Antibody Fv substitutions against a DNA alkylation repair enzyme

The target is a DNA alkylation repair enzyme from Lactobacillaceae, possibly a single domain of the protein. Its site is largely helical, with adjoining loops, and mixes hydrophobic and charged side chains.

Target sequence: MRATDKWVRRVGIMLQLGWKERTDSQYLQTAILANQGDEDFFIQKAIGWALRDYSKVNPEWVRTFVANHALSALAQREGCKYL

Starting Fv: VH: EVQLVQSGAEVKKPGASVKVSCKASGYTSTGFYMYWVRQAPGQGLEWIGEIDSDNGKTNFNEKFKSRATLTVDTSTSTAYLELSSLRSEDTAVYYCARGDYFDYWGQGTLVTVSS VL: DIQMTQSPSSLSASVGDRVTITCKASQNVLTPLAWFQQKPGKAPKGLIRSISTLMSGVPSRFSGSGSGTDFTLTISSLQPEDFATYYCQQVLQAPLTFGQGTKVEIK

Co-folded model of the target and the binder:
Amino acid sequence: MRATDKWVRRVGIMLQLGWKERTDSQYLQTAILANQGDEDFFIQKAIGWALRDYSKVNPEWVRTFVANHALSALAQREGCKYL
Amino acid sequence: EVQLVQSGAEVKKPGASVKVSCKASGYTSTGFYMYWVRQAPGQGLEWIGEIDSDNGKTNFNEKFKSRATLTVDTSTSTAYLELSSLRSEDTAVYYCARGDYFDYWGQGTLVTVSS
Amino acid sequence: DIQMTQSPSSLSASVGDRVTITCKASQNVLTPLAWFQQKPGKAPKGLIRSISTLMSGVPSRFSGSGSGTDFTLTISSLQPEDFATYYCQQVLQAPLTFGQGTKVEIK
């Protein structure tokens, strides 16, 4: 999750899209936190998408995660769409 | 330095349409939301809607969704707000804005709707 | 939709006064909460992002605080250039609503 190429980092953030209950939440947390300070629009949208997708099966994890971390406004907005 | 430059003032009759442009200049990223806000004389700020420059997806304040169209031309770095079926209460200054916290604002475009 | 309610709607103050403006959201807005200053004939100018973070070039007499649904903008010692209208805005959920504004006038 620390690759310099933003496209590689974006793939890493979105790697588990659609995994539902099989999602590794520790991997998800690590991927997001490694990129939370990146001001790139597409990185922040990827963070939001990953959170939104996981919130469909584990909404309380996502609520707690968003409440406890300094996410961008864009990531919060996109990630919390269904909460 | 991102700068947003809007088209000039417009005078329209009721029932007409208006199209306001907003051109980004200086260094800009390739992906962004463009926001549109209006302010009627002596009134507060009212969010109209937004467009995602990457995929063209829009969200609107319900008040405007039947009459407003948002577009972005990435080749010219220009966003557009078109508002149709104008009425006198649409008289306002129209702003474009960018940034997660509306960091950059256009100078505003006065649209006057009168008989 | 999230409603943002400011109080007071207007106030009169003297240079040097401490001014406090409040903003109440109809539901939790997390941290995407901003404050703007607007002078007549000008576009709004950002003051505070993420509840309490000063935007670039904003004097330290401005501060923001609050959490959840209740937020405050404070001007510790009002200056002549601070007579303006102030708006809060939530940027968590579309529509990205503004408060109705607070006009700060010279007494």

Numbering is sequential along each chain, not by an antibody scheme. All structures and outcomes here come from computation, and none from measurement.

In the starting design, heavy Tyr33 lies against target Phe41 and Leu74, while heavy Glu50 and Asp52 form salt bridges with target Arg77 and Lys45, respectively. Light Thr31, Pro32 and Leu92 gather around target Gln76. This is the first working design, and each trial is made from, and compared with, the best design up to that point.

1. Heavy Gly31Met + light Leu92Asn is predicted to bind much more weakly. Heavy Gly31 in CDR-H1 grazes target Phe41 and Phe42, and light Leu92 in CDR-L3 rests on target Gln76. The variant cannot be placed reliably on the target. Methionine may crowd the phenylalanines, or asparagine may be a poor substitute for leucine's nonpolar surface.

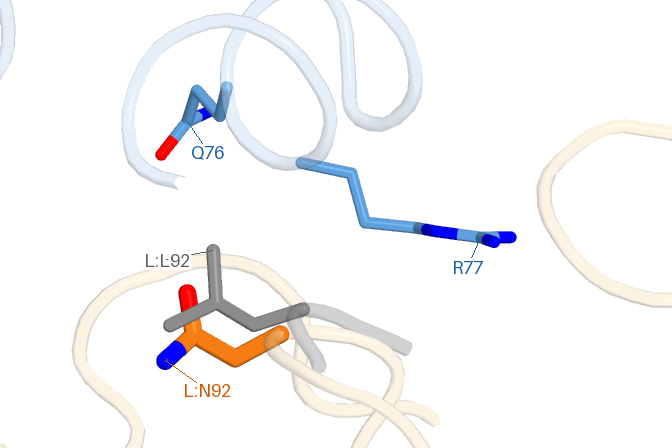
Light Leu92Asn, overlaid on the earlier pose, near target Gln76 and Arg77, with the old side chain gray, the new one orange and target residues blue. Here and below, any dashes link polar atoms that lie close in one sampled model; the text counts only contacts that most of the models share.

2. With heavy Asn55Tyr + heavy Tyr101Phe, the Fv is predicted to bind more weakly. Heavy Asn55 in CDR-H2 only skirts target Lys45, whereas heavy Tyr101 in CDR-H3 sits against target Ala73. The variant's pose is uncertain, and the cost could come from either the added bulk at 55 or the missing hydroxyl at 101.

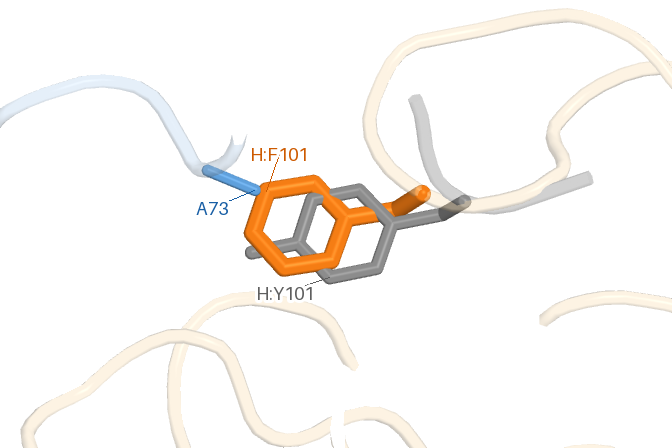
Heavy Tyr101Phe beside target Ala73.

3. Much weaker binding is predicted for heavy Tyr33Lys + heavy Asp54Thr. Besides covering target Phe41 and Leu74, heavy Tyr33 hydrogen-bonds to target Glu78, and heavy Asp54 leans on target Phe42. No dependable pose emerges. Lysine removes the aromatic ring and brings positive charge near target Lys45 and Arg77, a plausible penalty, though the threonine may contribute.

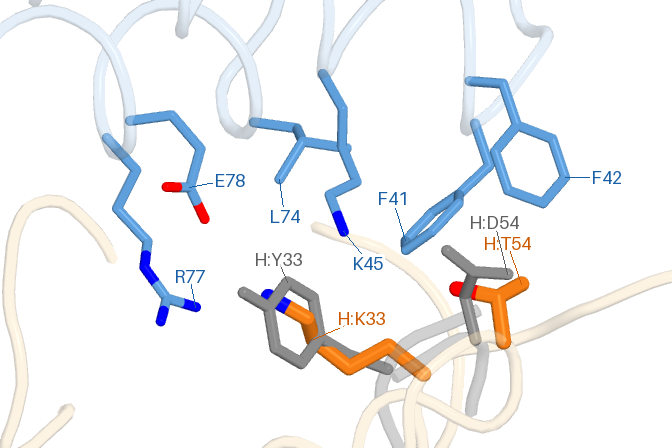
Heavy Tyr33Lys + heavy Asp54Thr, overlaid on the earlier pose, with target Phe41, Phe42, Lys45, Leu74, Arg77 and Glu78.

4. Heavy Thr30Asn + heavy Tyr33Asp + light Thr31Val + light Leu92Arg is predicted to bind more weakly, and in a different pose. Heavy Asp33 keeps target Phe41 and forms salt bridges with Lys45 and Arg77, but loses Leu74 and sits close to the like-charged Glu78. Heavy residue 30 loses its faint contact with target Phe42. Both light residues leave target Gln76, with Val31 moving to target Leu17 and Arg92 to target Arg10 and Val11. The new salt bridges apparently do not repay the lost interface.

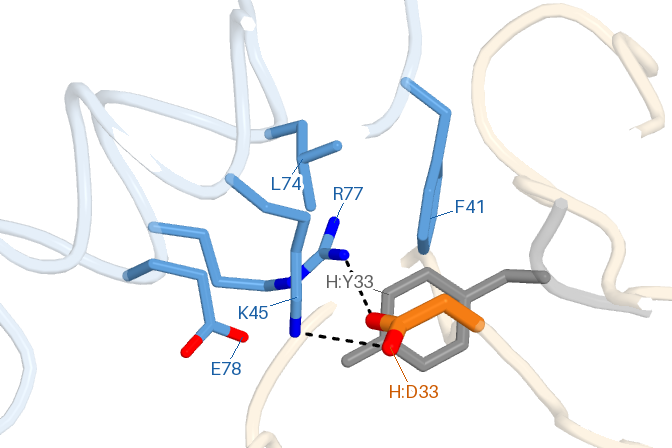
Heavy Tyr33Asp among target Phe41, Lys45, Leu74, Arg77 and Glu78.

5. Light Val91Ile + light Leu96Ile leaves predicted binding essentially unchanged. Before and after, both CDR-L3 residues brush target Arg77, and residue 91 also brushes target Ala73, as might be expected of conservative exchanges. Heavy Asp100 gains contacts with target Ser72 and Ala73, including a hydrogen bond to the Ala73 backbone, without evident benefit. The working design stays as it is.

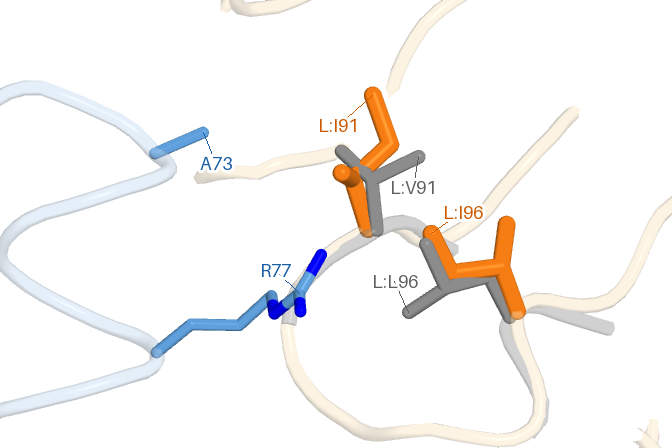
Light Val91Ile + light Leu96Ile near target Ala73 and Arg77.

6. Heavy Asp54Trp + light Gln93Arg is predicted to bind more tightly. Heavy residue 54 still meets target Phe42, now with an aromatic ring that probably suits it better than a carboxylate. Light Gln93 scarcely reaches target Arg77, whereas the longer arginine hydrogen-bonds to the backbone of target Cys80. Light Leu96 also settles against target Arg77. The two contributions cannot be separated, and both substitutions enter the working design.

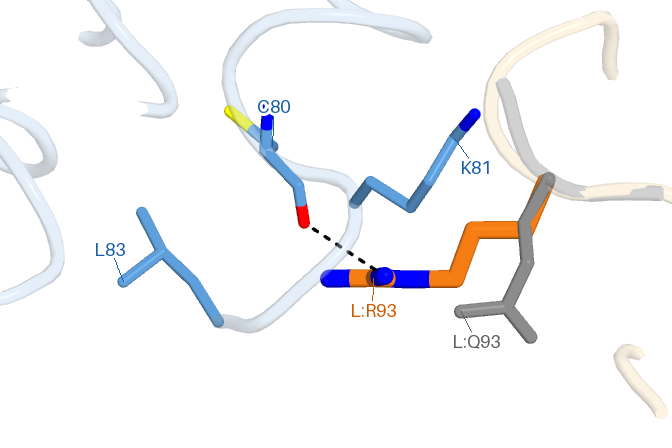
Light Gln93Arg with target Cys80, Lys81 and Leu83.

7. The variant heavy Asp52Ser + light Leu30Thr + light Thr31Gly + light Leu96Phe is predicted to bind far more weakly. In the working design, heavy Asp52 touches target Phe41 and pairs with Lys45, and light Thr31 hydrogen-bonds to target Gln76. Light Leu30 grazes target Val66, Gln76 and Cys80, and light Leu96 contacts target Arg77. The variant has no trustworthy pose. Serine cannot keep the salt bridge, nor glycine a side-chain hydrogen bond, so both chains may lose their hold.

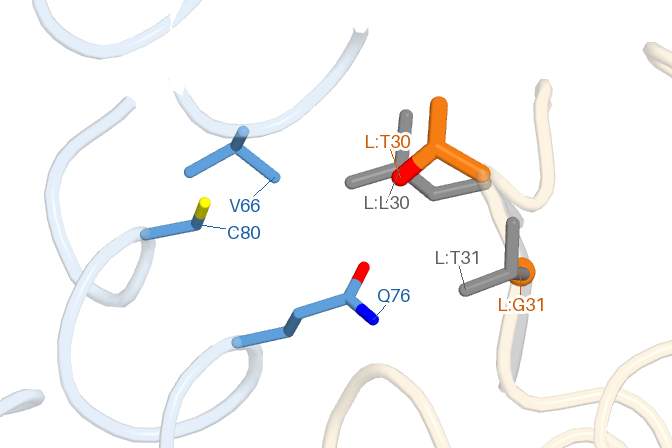
Light Leu30Thr + light Thr31Gly, overlaid on the earlier pose, near target Val66, Gln76 and Cys80.

8. For heavy Gly31Leu + heavy Tyr33Phe, the prediction is much weaker binding, with no well-defined pose. Phenylalanine keeps the ring of heavy Tyr33 but lacks the hydroxyl that reaches target Glu78. Leucine, like methionine in trial 1, adds bulk where glycine lies next to target Phe41 and Phe42. Space there may be limited, although neither trial tests that alone.

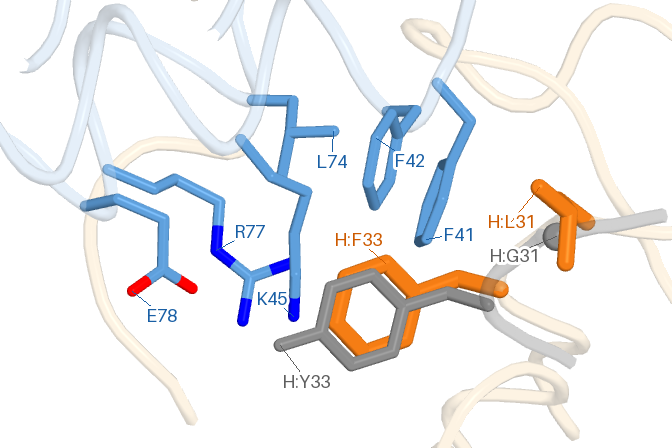
Heavy Tyr33Phe + heavy Gly31Leu with target Phe41, Phe42, Lys45, Leu74, Arg77 and Glu78.

9. Heavy Asp52Asn + light Leu92Glu is predicted to bind much more weakly. Asparagine retains the shape of heavy Asp52 but not the charge that pairs with target Lys45. Glutamate puts a charge where light Leu92 lies against target Gln76. Either could be responsible, and the modelled pose is too uncertain to tell.

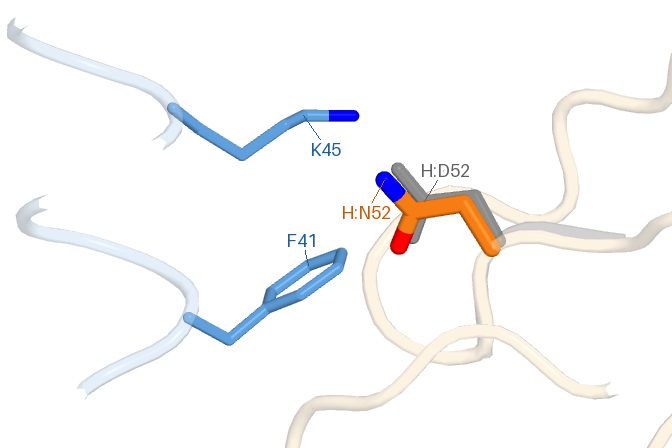
Heavy Asp52Asn, overlaid on the earlier pose, beside target Phe41 and Lys45.

10. Heavy Asp52Glu + light Leu96Trp also sharply weakens predicted binding. Heavy Glu52 keeps the charge yet makes no persistent target contact, which suggests that side-chain length matters for pairing with target Lys45. Light Trp96 contacts target Arg77 as leucine does. Heavy Tyr33 and Tyr35 gain contacts with that arginine, and heavy Trp54 with target Phe41, but Tyr33 loses target Leu74.

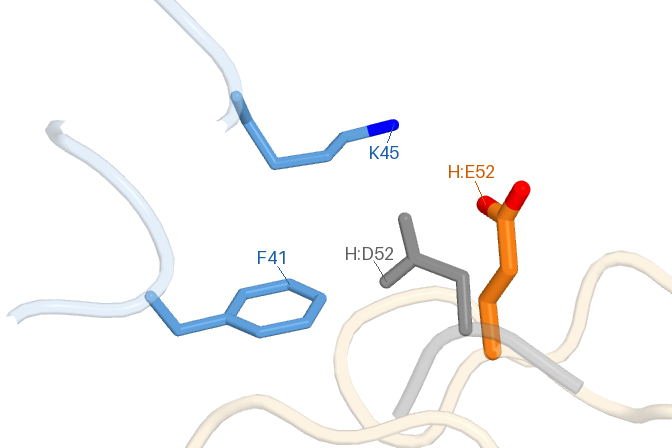
Heavy Asp52Glu beside target Phe41 and Lys45.

11. With light Leu30Phe + light Pro32Ala, the Fv is predicted to bind much more tightly. Where leucine makes only glancing contacts, light Phe30 in CDR-L1 spreads across target Arg63, Val66, Ala67 and Cys80, probably filling a largely nonpolar patch. Light Pro32 rests on target Ala73 and Gln76, whereas alanine, which frees a backbone NH, hydrogen-bonds to Gln76 through its main chain. Light Thr31 adds a backbone bond to the same glutamine, and light Val91 and heavy Asp100 close on target Ala73 and Ser72, respectively. Heavy Tyr33 loses its bond to target Glu78, so that bond appears dispensable. The pair is carried forward.

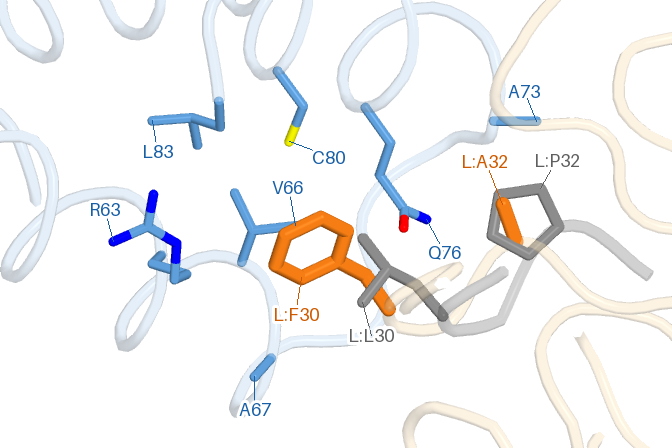
Light Leu30Phe + light Pro32Ala with target Arg63, Val66, Ala67, Ala73, Gln76, Cys80 and Leu83.

12. Far weaker binding is predicted for heavy Tyr35Asp + heavy Glu50Lys + heavy Asn55Leu + light Leu96Arg. Heavy Glu50 pairs with target Arg77, which light Leu96 contacts and heavy Tyr35 skims, while heavy Asn55 lies at the edge of target Lys45. The variant finds no reliable pose. Removing the salt bridge and placing two positive side chains near the arginine probably causes repulsion.

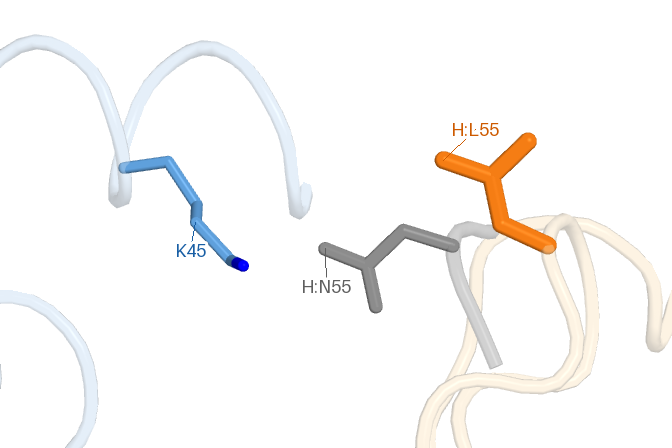
Heavy Asn55Leu, overlaid on the earlier pose, near target Lys45.

13. Heavy Phe32Tyr + light Thr31His + light Val91Leu + light Ala94Leu is predicted to bind more tightly. Light His31 gives up threonine's side-chain bond to target Gln76 but keeps the backbone one. It also hydrogen-bonds to the backbone of target Ala67 and lies against target His69 and Ala70. Light Leu94 rests on target Arg77, which alanine hardly reaches. Light residue 91 stays on target Ala73, and heavy residue 32 remains marginal to target Phe41. Heavy Tyr33 gains a hydrogen bond to target Arg77, and light Leu92 reaches target Cys80. The broader light-chain contact may explain the gain, and all four substitutions join the working design.

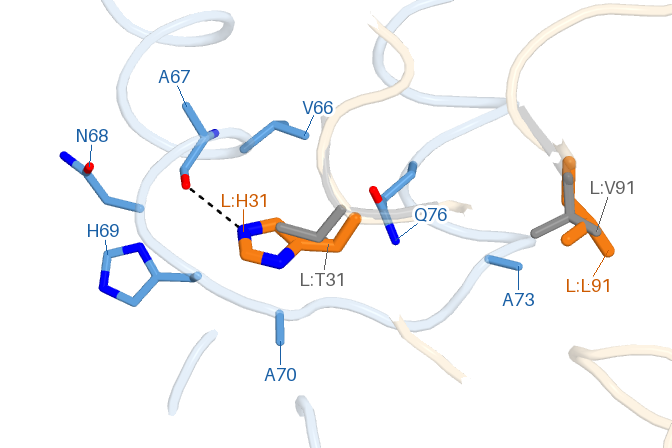
Light Thr31His + light Val91Leu with target Val66, Ala67, Asn68, His69, Ala70, Ala73 and Gln76.

14. Heavy Asp52Ala + light Phe30His is predicted to bind much more weakly. Alanine loses target Phe41 and the salt bridge to Lys45. The smaller, more polar histidine keeps only target Val66 from the patch that phenylalanine covers. Heavy Tyr33 also loses target Leu74 and its bond to Arg77. New contacts from heavy Trp54 to target Phe41 and from light His31 to target Ala67 evidently do not compensate.

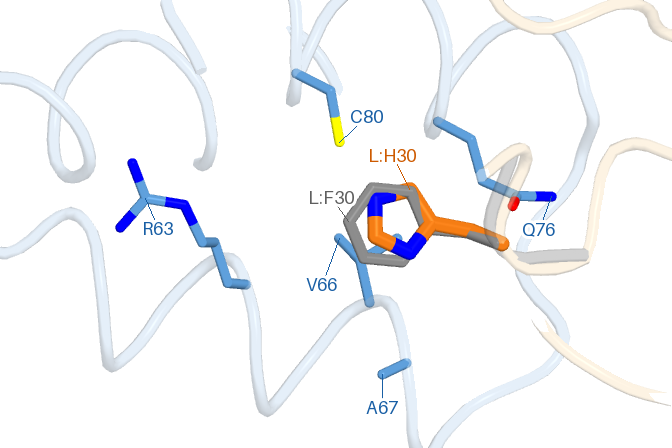
Light Phe30His with target Arg63, Val66, Ala67, Gln76 and Cys80.

15. Heavy Tyr101Met + light Phe30Gln + light Arg93Trp + light Leu96Tyr gives much weaker predicted binding and no credible pose. Methionine lacks the ring and hydroxyl of heavy Tyr101, which now contacts target Ala73 and hydrogen-bonds to Gln76. Glutamine replaces the ring on the target Val66 patch, and tryptophan is unlikely to reproduce the bonds from light Arg93 to the backbone of target Cys80 and Leu83. Tyrosine enlarges light residue 96, here only loosely touching target Arg77. The losses cannot be apportioned.

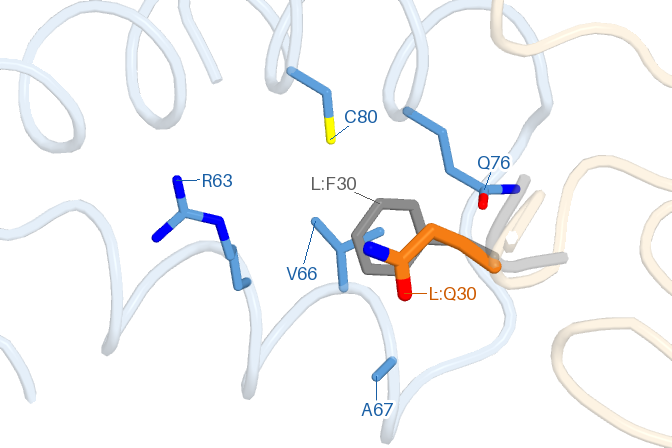
Light Phe30Gln, overlaid on the earlier pose, with target Arg63, Val66, Ala67, Gln76 and Cys80.

The best design is that of trial 13, predicted to bind much more tightly than the starting Fv and modelled with a confident interface. It carries heavy Phe32Tyr + Asp54Trp and light Leu30Phe + Thr31His + Pro32Ala + Val91Leu + Gln93Arg + Ala94Leu.

Final Fv: VH: EVQLVQSGAEVKKPGASVKVSCKASGYTSTGYYMYWVRQAPGQGLEWIGEIDSWNGKTNFNEKFKSRATLTVDTSTSTAYLELSSLRSEDTAVYYCARGDYFDYWGQGTLVTVSS VL: DIQMTQSPSSLSASVGDRVTITCKASQNVFHALAWFQQKPGKAPKGLIRSISTLMSGVPSRFSGSGSGTDFTLTISSLQPEDFATYYCQQLLRLPLTFGQGTKVEIK

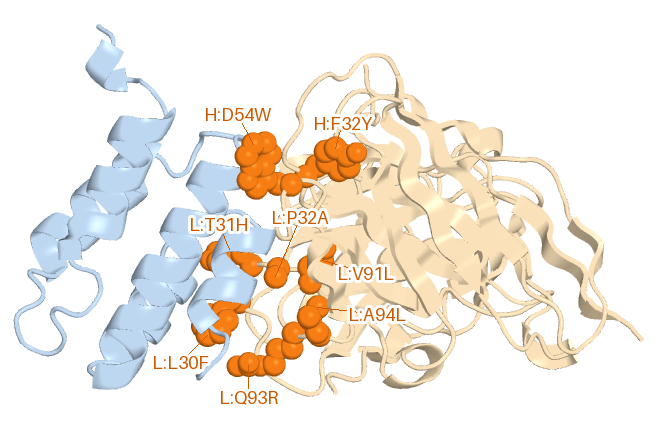
The final complex, with the target pale blue, the Fv pale orange and side chains that differ from the start as orange spheres.

On the heavy chain, the predictions favor short acidic Asp52 against target Lys45, acidic Glu50 against target Arg77, Tyr33 over target Phe41 and Leu74, and aromatic Trp54 on target Phe42. Asp100 and Tyr101 supply packing and hydrogen bonds around target Ala73. On the light chain, they favor aromatic Phe30 on the target Val66 patch, His31 reaching the adjacent loop, and Ala32 with its backbone free to bond to target Gln76. Leucines at light 91, 92 and 94 cover target Ala73, Gln76, Cys80 and Arg77, while the long donor Arg93 reaches the target's C-terminal backbone.

Because every substitution was tested in combination, these preferences are inferences. The predictions argue against replacing heavy Tyr33, Asp52 or Tyr101, even conservatively, and against positive charge facing target Lys45 or Arg77. They also disfavor bulk at heavy 31, aromatic rings at light 96, and polar side chains at light 30 or 92.